The target is an archaeal cupin domain-containing protein, and the sequence used here may be just one domain of it. Its binding site combines strand residues with several loops and the C-terminal end of the chain, presenting both hydrophobic and charged side chains. The binder is a nanobody (VHH) of 118 residues.

Target sequence: MGFKAVPYTDVELENVTEEGAEGAKIRWLISKKDQATRFAMRYFEIAEGGHSPLHTHPWEHEVFVMKGKCKVVCDGEESVLTEGGVIFVPENTKHNFQNIGEGELHFICVVPMMD

Starting nanobody: EVQLQESGGGLVQAGGSLRLSCAASGSTISLYMMGWYRQAPGKQREVVAVITSSGKTYYVDSVKGRFTISRDNAKNTVYLQMNSLKPEDTAVYYCNVYDDNGLGPTEWGKGTLVTVSS

A model of the two together, with the target as the first chain:
């Protein structure tokens, strides 16, 4: 049975190890480990002054900002969002998420499983 | 821990073809998504093609119809067939392994240079 209903804080917080990340941590809220087949849901915690890698890949992101102040860069265009902000990053675009506020930036990020 | 070694790069005239190989050692790649990225002079590394563990393929628009990614799990190897090469394809090509569910490359090869002359 693959049912899961837990507080997000029960899911292990891990360092983001991808080259180019700074001060970024991740919780794999729902992933392949939970037998999910279509989407992975991730929770990012980015320290003050931190950011995700600036990179491209062949999948999209759906992002909801939980707290803090996020600057998103996508193919050179920038936007700033705070709590309640939504962000769509198309596949194959050069992007990152930057914490430009005081304190931590938290956001939910949903990506497709590519299989 | 997976170690990756690319080969097959070289100098080719525009319109030509090359086949890149990425041999993996240290672990079997059959369960992992694999990719090819490239880095042109003065630019950042960009995705070119991705192949999933089940064999589904994804390409950046600039190479669709010209490049083909494939895998041979028995040989623990990933390939990039590059046809109709253009000077804009000149770059160092890197093979990578993704983590589970493809959230970011975790291992990279050392790269192989492809130069396309006009």
């Amino acid at each position: 049975m693959g049912f899961k209903a837990v507080p997000y804080t029960d899911v292990e917080l891990e360092n983001v190890t991808e080259e180019g990340a700074e001060g970024a941590k991740i919780r794999w809220l729902i992933s392949k480990k939970d037998q999910a087949t279509r989407f992975a849901m991730r929770y990012f915690e980015i320290a003050e002054g931190g950011h995700s890698p600036l990179h491209t890949h062949p999948w999209e992101h759906e992002v909801f900002v939980m707290k803090g102040k996020c600057k998103v860069v996508c193919d050179g265009e920038e936007s700033v969002l705070t709590e309640g902000g939504v962000i769509f990053v198309p596949e194959n675009t050069k992007h990152n998420f930057q914490n430009i506020g005081e304190g931590e930036l938290h956001f939910i990020c949903v990506v497709p499983m590519m299989d | 821990e997976v170690q990756l070694q690319e080969s097959g790069g070289g100098l080719v005239q525009a319109g030509g073809s090359l086949r890149l190989s990425c041999a993996a050692s240290g672990s079997t790649i059959s369960l992992y998504m694999m990719g090819w990225y490239r880095q042109a002079p003065g630019k950042q590394r960009e995705v070119v093609a991705v192949i999933t563990s089940s064999g589904k393929t994804y390409y950046v628009d600039s190479v669709k119809g010209r490049f083909t990614i494939s895998r041979d799990n028995a040989k623990n190897t990933v390939y990039l067939q590059m046809n109709s090469l253009k000077p804009e394809d000149t770059a160092v090509y890197y093979c990578n392994v993704y983590d589970d569910n493809g959230l970011g490359p975790t291992e990279w090869g050392k790269g192989t240079l492809v130069t396309v002359s006009s």

All structures, and all judgments of whether binding improves, declines or holds, come from computation and are not measurements. Residues are numbered sequentially along each chain, not by an antibody scheme. Every mutation is in the nanobody, and each variant is built on and compared with the parent, the best design up to that point.

At the start, the nanobody's framework lies against target residues L54, T56, H57, P58, N92 and K94. CDR1 and CDR2 together cover the target's P58, W59, M114 and D115, while CDR3 reaches its W28, R42, W59 and V111.

## Variant 1: G104P

G104 in CDR3 only grazes the target's E18. Replacing it with proline is predicted to weaken binding greatly, and the variant has no reliable pose. Proline restricts the backbone and removes its amide hydrogen, so it may prevent CDR3 from taking the shape that fits the site.

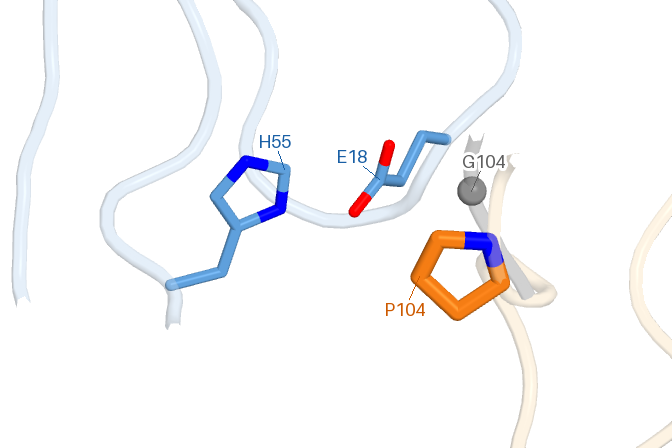
G104P laid onto the parent's pose near target residues E18 and H55, with the old side chain in gray, the new one in orange and the target's residues in blue. Throughout, dashed lines are the polar contacts of just the one model drawn; some don't hold up in repeat predictions, and the text doesn't count them.

## Variant 2: Y98E

Y98 in CDR3 rests against the target's W59. With glutamate here, the nanobody is expected to be a weaker binder. No pose is modelled with confidence, but a charged carboxylate is probably a poor substitute for an aromatic ring beside tryptophan.

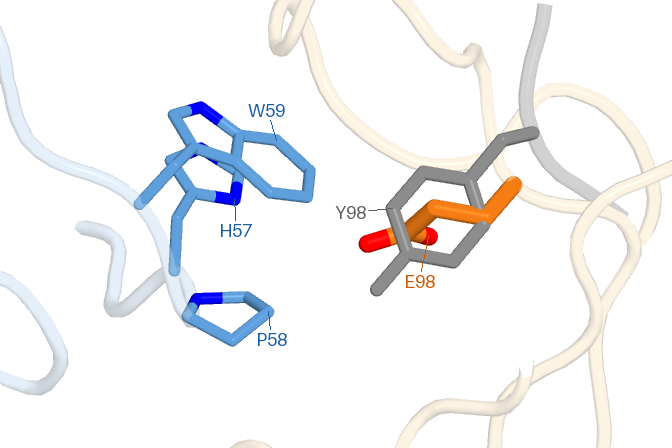
Y98E with target residues H57, P58 and W59.

## Variant 3: V50T and S54N

In CDR2, V50 packs against the target's P58, and S54 hydrogen-bonds to the target's D115 through both backbone and side chain. Together the mutations are predicted to be deleterious, and the pose is uncertain. Threonine brings a hydroxyl to a nonpolar contact, while asparagine may not reproduce serine's bonding geometry. Either could be responsible.

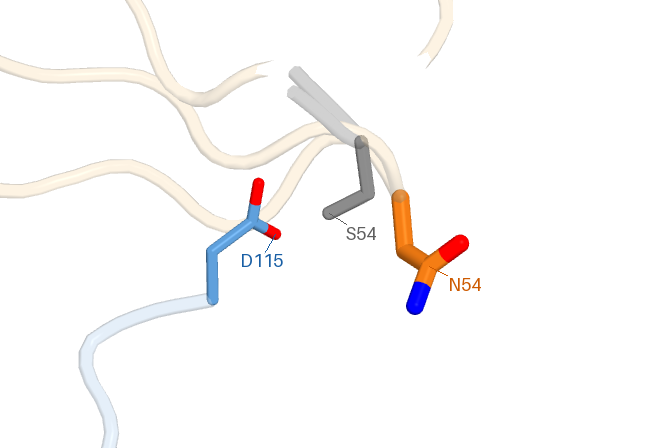
S54N with target residue D115.

## Variant 4: M33I

M33 in CDR1 lies against the target's W59 and M114. Isoleucine is predicted to weaken binding, and the model does not settle on a dependable pose. Both residues are hydrophobic, so shape is the likelier issue: a shorter, β-branched side chain may not follow this surface as flexible methionine does.

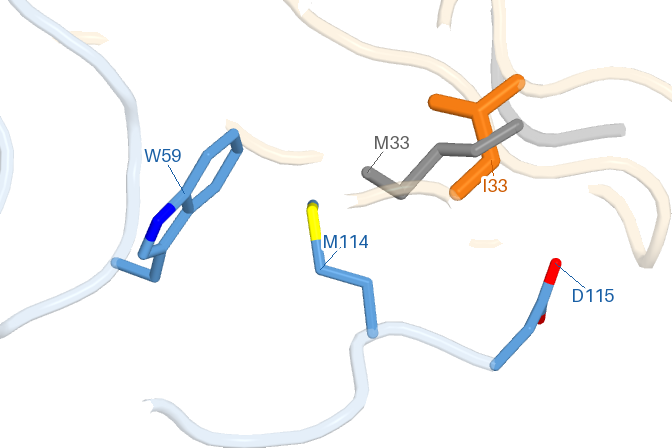
M33I with target residues W59, M114 and D115.

## Variant 5: S54H

This variant changes only S54, the CDR2 serine that hydrogen-bonds to the target's D115. It is expected to be a weaker binder than the parent. Without a trustworthy pose the cause is unclear, though an imidazole ring may be too large to hold the aspartate as closely as serine does.

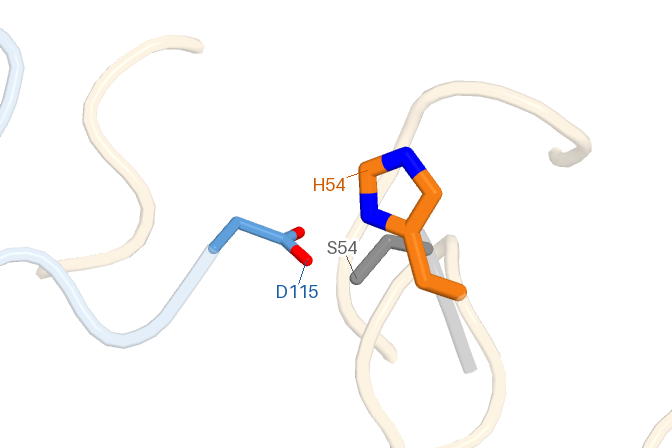
S54H with target residue D115.

## Variant 6: S53K

S53, also in CDR2, forms its own hydrogen bond to the target's D115. Lysine at this position is predicted to be roughly neutral, and the starting design remains the parent.

The serine's bond is gone, the new positive charge sits near the target's K32, and the nanobody's L103 loses contact with the target's V111. These contacts do not explain the unchanged result, which suggests that position 53 has some latitude.

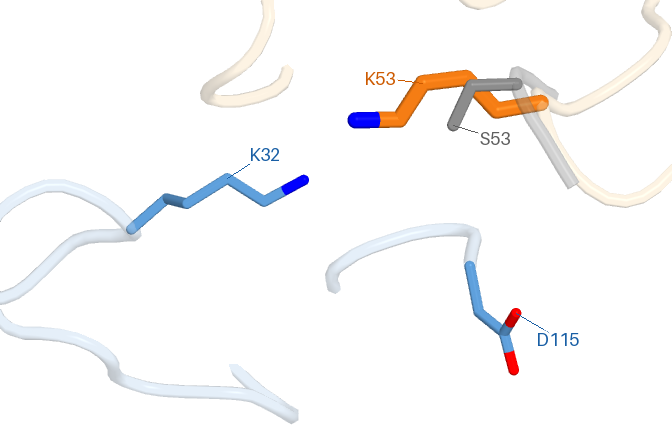
S53K with target residues K32 and D115.

## Variant 7: L103Q and G104M

In CDR3, L103 packs against the target's W28, R42 and V111, while G104 makes only its marginal contact with the target's E18. The double mutation is predicted to strengthen binding, and this variant becomes the parent.

Q103 keeps the contacts with the target's W28 and V111, gives up R42, and now both packs against and hydrogen-bonds to W59. M104 adds a side chain against the target's W28. The gain may come from the new polar bond, from fuller coverage of the tryptophans, or from both, since the mutations are not tested separately.

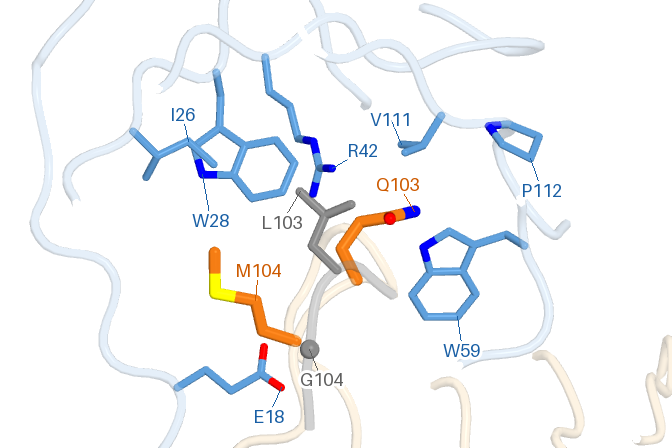
L103Q and G104M with target residues including E18, W28, R42, W59 and V111.

## Variant 8: Y98R and Q103T

Both CDR3 residues touch the target's W59: Y98 packs against it, and Q103 hydrogen-bonds to it while also contacting the target's W28 and V111. This variant is expected to be a much weaker binder, and its placement on the target is unreliable.

Arginine removes the aromatic ring at 98, and threonine is probably too short to span what glutamine reaches. The result for Y98E makes position 98 a plausible contributor, but the effects cannot be separated.

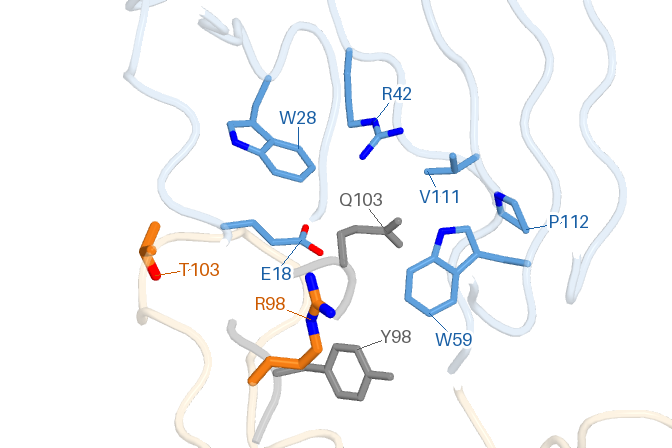
Y98R and Q103T laid onto the parent's pose, with target residues including W28, R42, W59 and V111.

## Variant 9: M33W

Tryptophan replaces the CDR1 methionine that contacts the target's W59 and M114. The mutation is predicted to be strongly deleterious and yields no convincing pose. A rigid indole may simply not fit. Taken with M33I, this suggests that the position needs a slender, adaptable side chain, and that hydrophobicity alone is not enough.

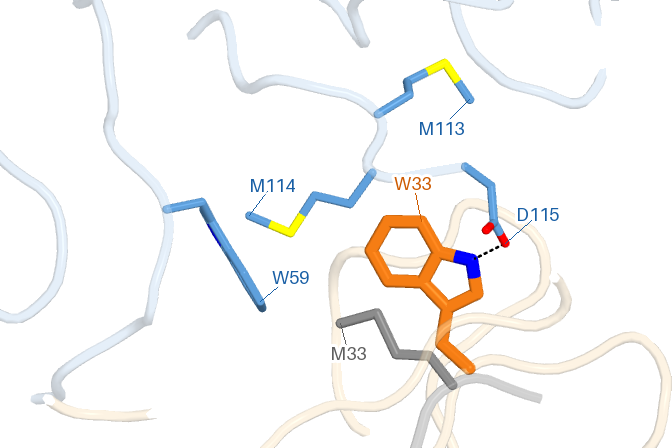
M33W with target residues W59, M113, M114 and D115.

## Variant 10: Q103F

Q103 in CDR3 contacts the target's W28, W59 and V111, with a hydrogen bond to W59. Phenylalanine is predicted to be beneficial, so Q103F joins G104M in the new parent.

The ring retains that packing and extends it to the target's A40, P112 and M113. These residues form a largely hydrophobic pocket, and filling it more completely appears to outweigh the lost hydrogen bond. Elsewhere, the nanobody's M104 reaches the target's V16, and the nanobody's Q44 bonds to the backbone of the target's L54. The nanobody's N101 loses its bond to the backbone of the target's K32.

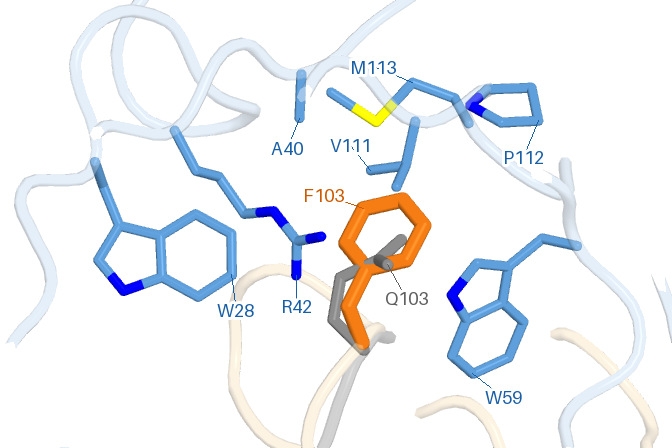
Q103F with target residues including W28, A40, W59, V111, P112 and M113.

## Variant 11: T52V and F103Y

T52 in CDR2 packs against the target's M114 and D115 and hydrogen-bonds to D115. F103 fills the pocket between the target's W28 and W59. The combination is predicted to weaken binding.

V52 preserves the packing but has no hydroxyl for the hydrogen bond. Y103 bonds to the backbone of the target's P112, yet no longer packs against P112 or M113. The nanobody's D100 also gains a backbone bond to the target's K32. The new bonds apparently do not make up for the losses, although neither mutation can be singled out.

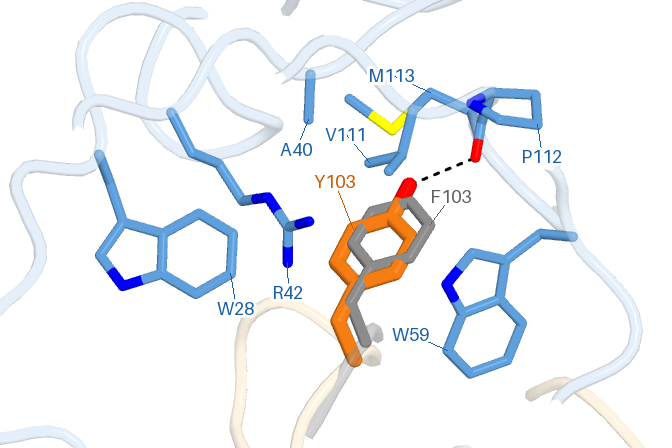
F103Y with target residues including W28, A40, W59, V111, P112 and M113.

## Variant 12: Y98L

Leucine takes the place of the CDR3 tyrosine that lies against the target's W59. The result is expected to be a far weaker binder.

L98 makes no consistent contact with the target. The nanobody's M33 also comes away from the target's W59, and framework residues Q44 and V47 lose contacts with the target's L54 and T56, respectively. New contacts from the nanobody's S53 to the target's D115, and from its D61 to the target's N92, do not compensate. Since both glutamate and leucine fall short, the size and flatness of the tyrosine ring probably matter, perhaps also in supporting neighboring contacts.

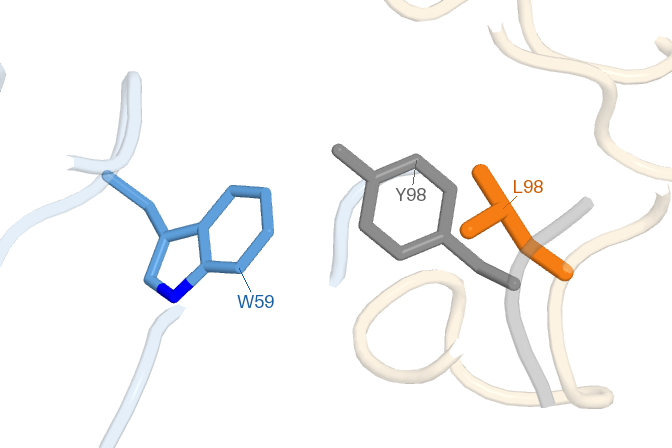
Y98L with target residue W59.

## Variant 13: D99I

D99 in CDR3 only brushes the target's W28. Changing it to isoleucine is predicted to be deleterious. I99 finds no stable partner on the target, and the nanobody's Q44 loses its bond to the backbone of the target's L54. Direct contacts explain little here; the aspartate may help to shape CDR3.

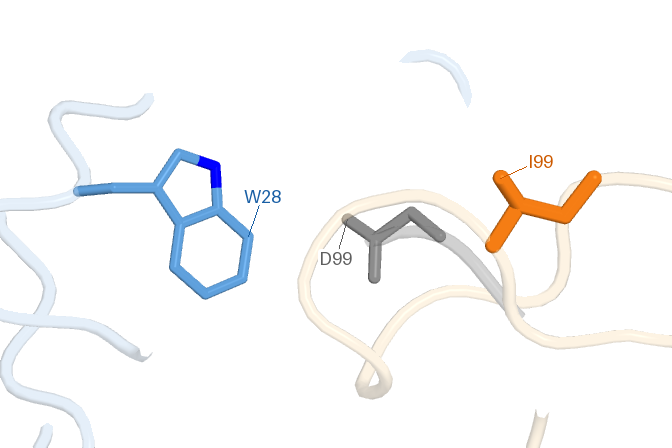
D99I with target residue W28.

## Variant 14: S54H and F103L

S54 in CDR2 hydrogen-bonds to the target's D115, and F103 in CDR3 occupies the hydrophobic pocket. Mutating both is predicted to weaken binding substantially.

H54 scarcely reaches D115, and L103 keeps only the target's W28, W59 and V111, leaving A40, P112 and M113. The nanobody's T52 and Y58 lose their hydrogen bonds to the target's C-terminal end, although its M33 and S53 gain contacts with D115. S54H alone is already predicted to be deleterious in the starting design, and an underfilled pocket may add to the cost.

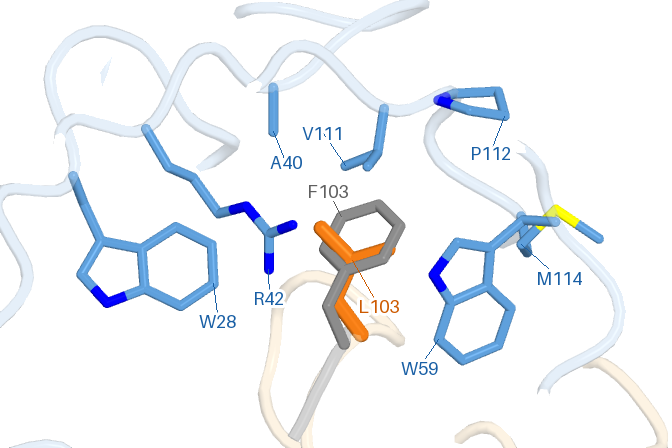
F103L with target residues including W28, A40, W59, V111 and P112.

## Variant 15: S54D

Aspartate replaces the CDR2 serine that bonds to the target's D115. This mutation is predicted to be highly deleterious.

D54 loses those hydrogen bonds and places a negative charge beside D115, so repulsion is a likely cause. The nanobody's S53 gains a backbone bond to D115, and its Q44 trades the bond to the target's L54 for packing against K94, but neither change appears to offset the loss.

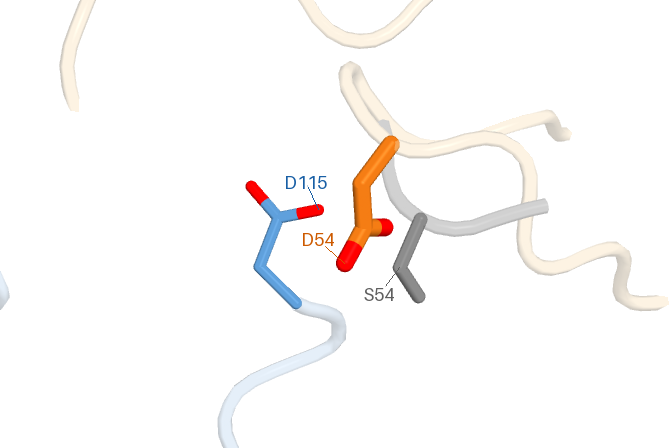
S54D with target residue D115.

## Variant 16: P105V

P105 in CDR3 packs against the target's E18. With valine, the nanobody is expected to be a much stronger binder, and the mutation is kept.

V105 maintains the packing and adds a backbone hydrogen bond to E18. Valine has the amide hydrogen that proline lacks, which probably enables this bond, and it may also let the loop settle more closely. The nanobody's M104 now reaches the target's F44, and its D100 forms a backbone bond to the target's K32, while Q44 of the nanobody loses its bond to the target's L54.

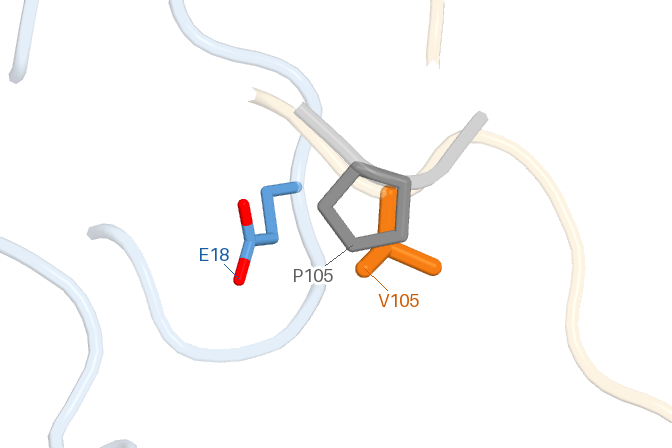
P105V with target residue E18.

## The best design

The best design carries L103F (by way of glutamine), G104M and P105V, all in CDR3. It is predicted to bind much more strongly than the starting nanobody, and its interface is modelled with confidence.

Best design sequence: EVQLQESGGGLVQAGGSLRLSCAASGSTISLYMMGWYRQAPGKQREVVAVITSSGKTYYVDSVKGRFTISRDNAKNTVYLQMNSLKPEDTAVYYCNVYDDNGFMVTEWGKGTLVTVSS

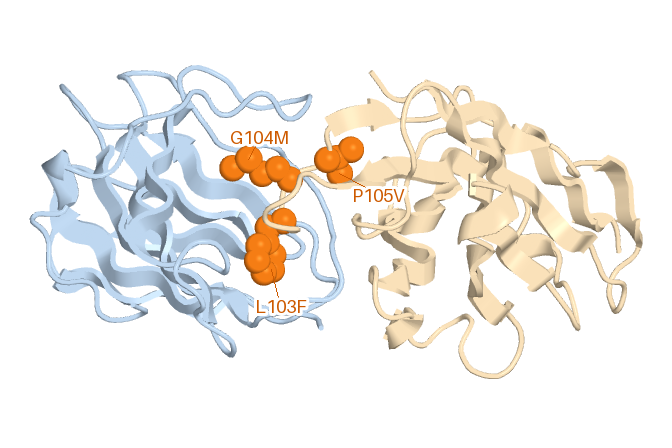
The whole complex, with the target in pale blue, the nanobody in pale orange and the side chains that differ from the start as orange spheres.

## What the predictions favor

In CDR3, the predictions favor hydrophobic coverage around the target's W28. Position 103 does best with phenylalanine, which in the best design contacts the target's W28, W59, V111, P112 and M113. Methionine at 104 covers the target's V16, W28 and F44, though its contribution is never isolated. Valine at 105 packs against the target's E18 and bonds to it through the backbone. Proline is disfavored at both 104 and 105, and aspartate is preferred to isoleucine at 99.

Around the target's W59, the predictions favor the nanobody's aromatic Y98 and flexible M33. Glutamate or leucine at 98, and branched or bulky residues at 33, are best avoided.

At the target's D115, they favor small hydroxyl side chains in CDR2, especially serine at 54, where histidine and above all aspartate are predicted to weaken binding. The nanobody's T52 also bonds to D115 and is worth retaining, while position 53 tolerates lysine.

The rest of the modelled interface is largely untested. The nanobody's Y37 and V47 bond to the target's T56, its V50 and Y58 pack against the target's P58, and its R45 and D100 form salt bridges with the target's E19 and K33, respectively.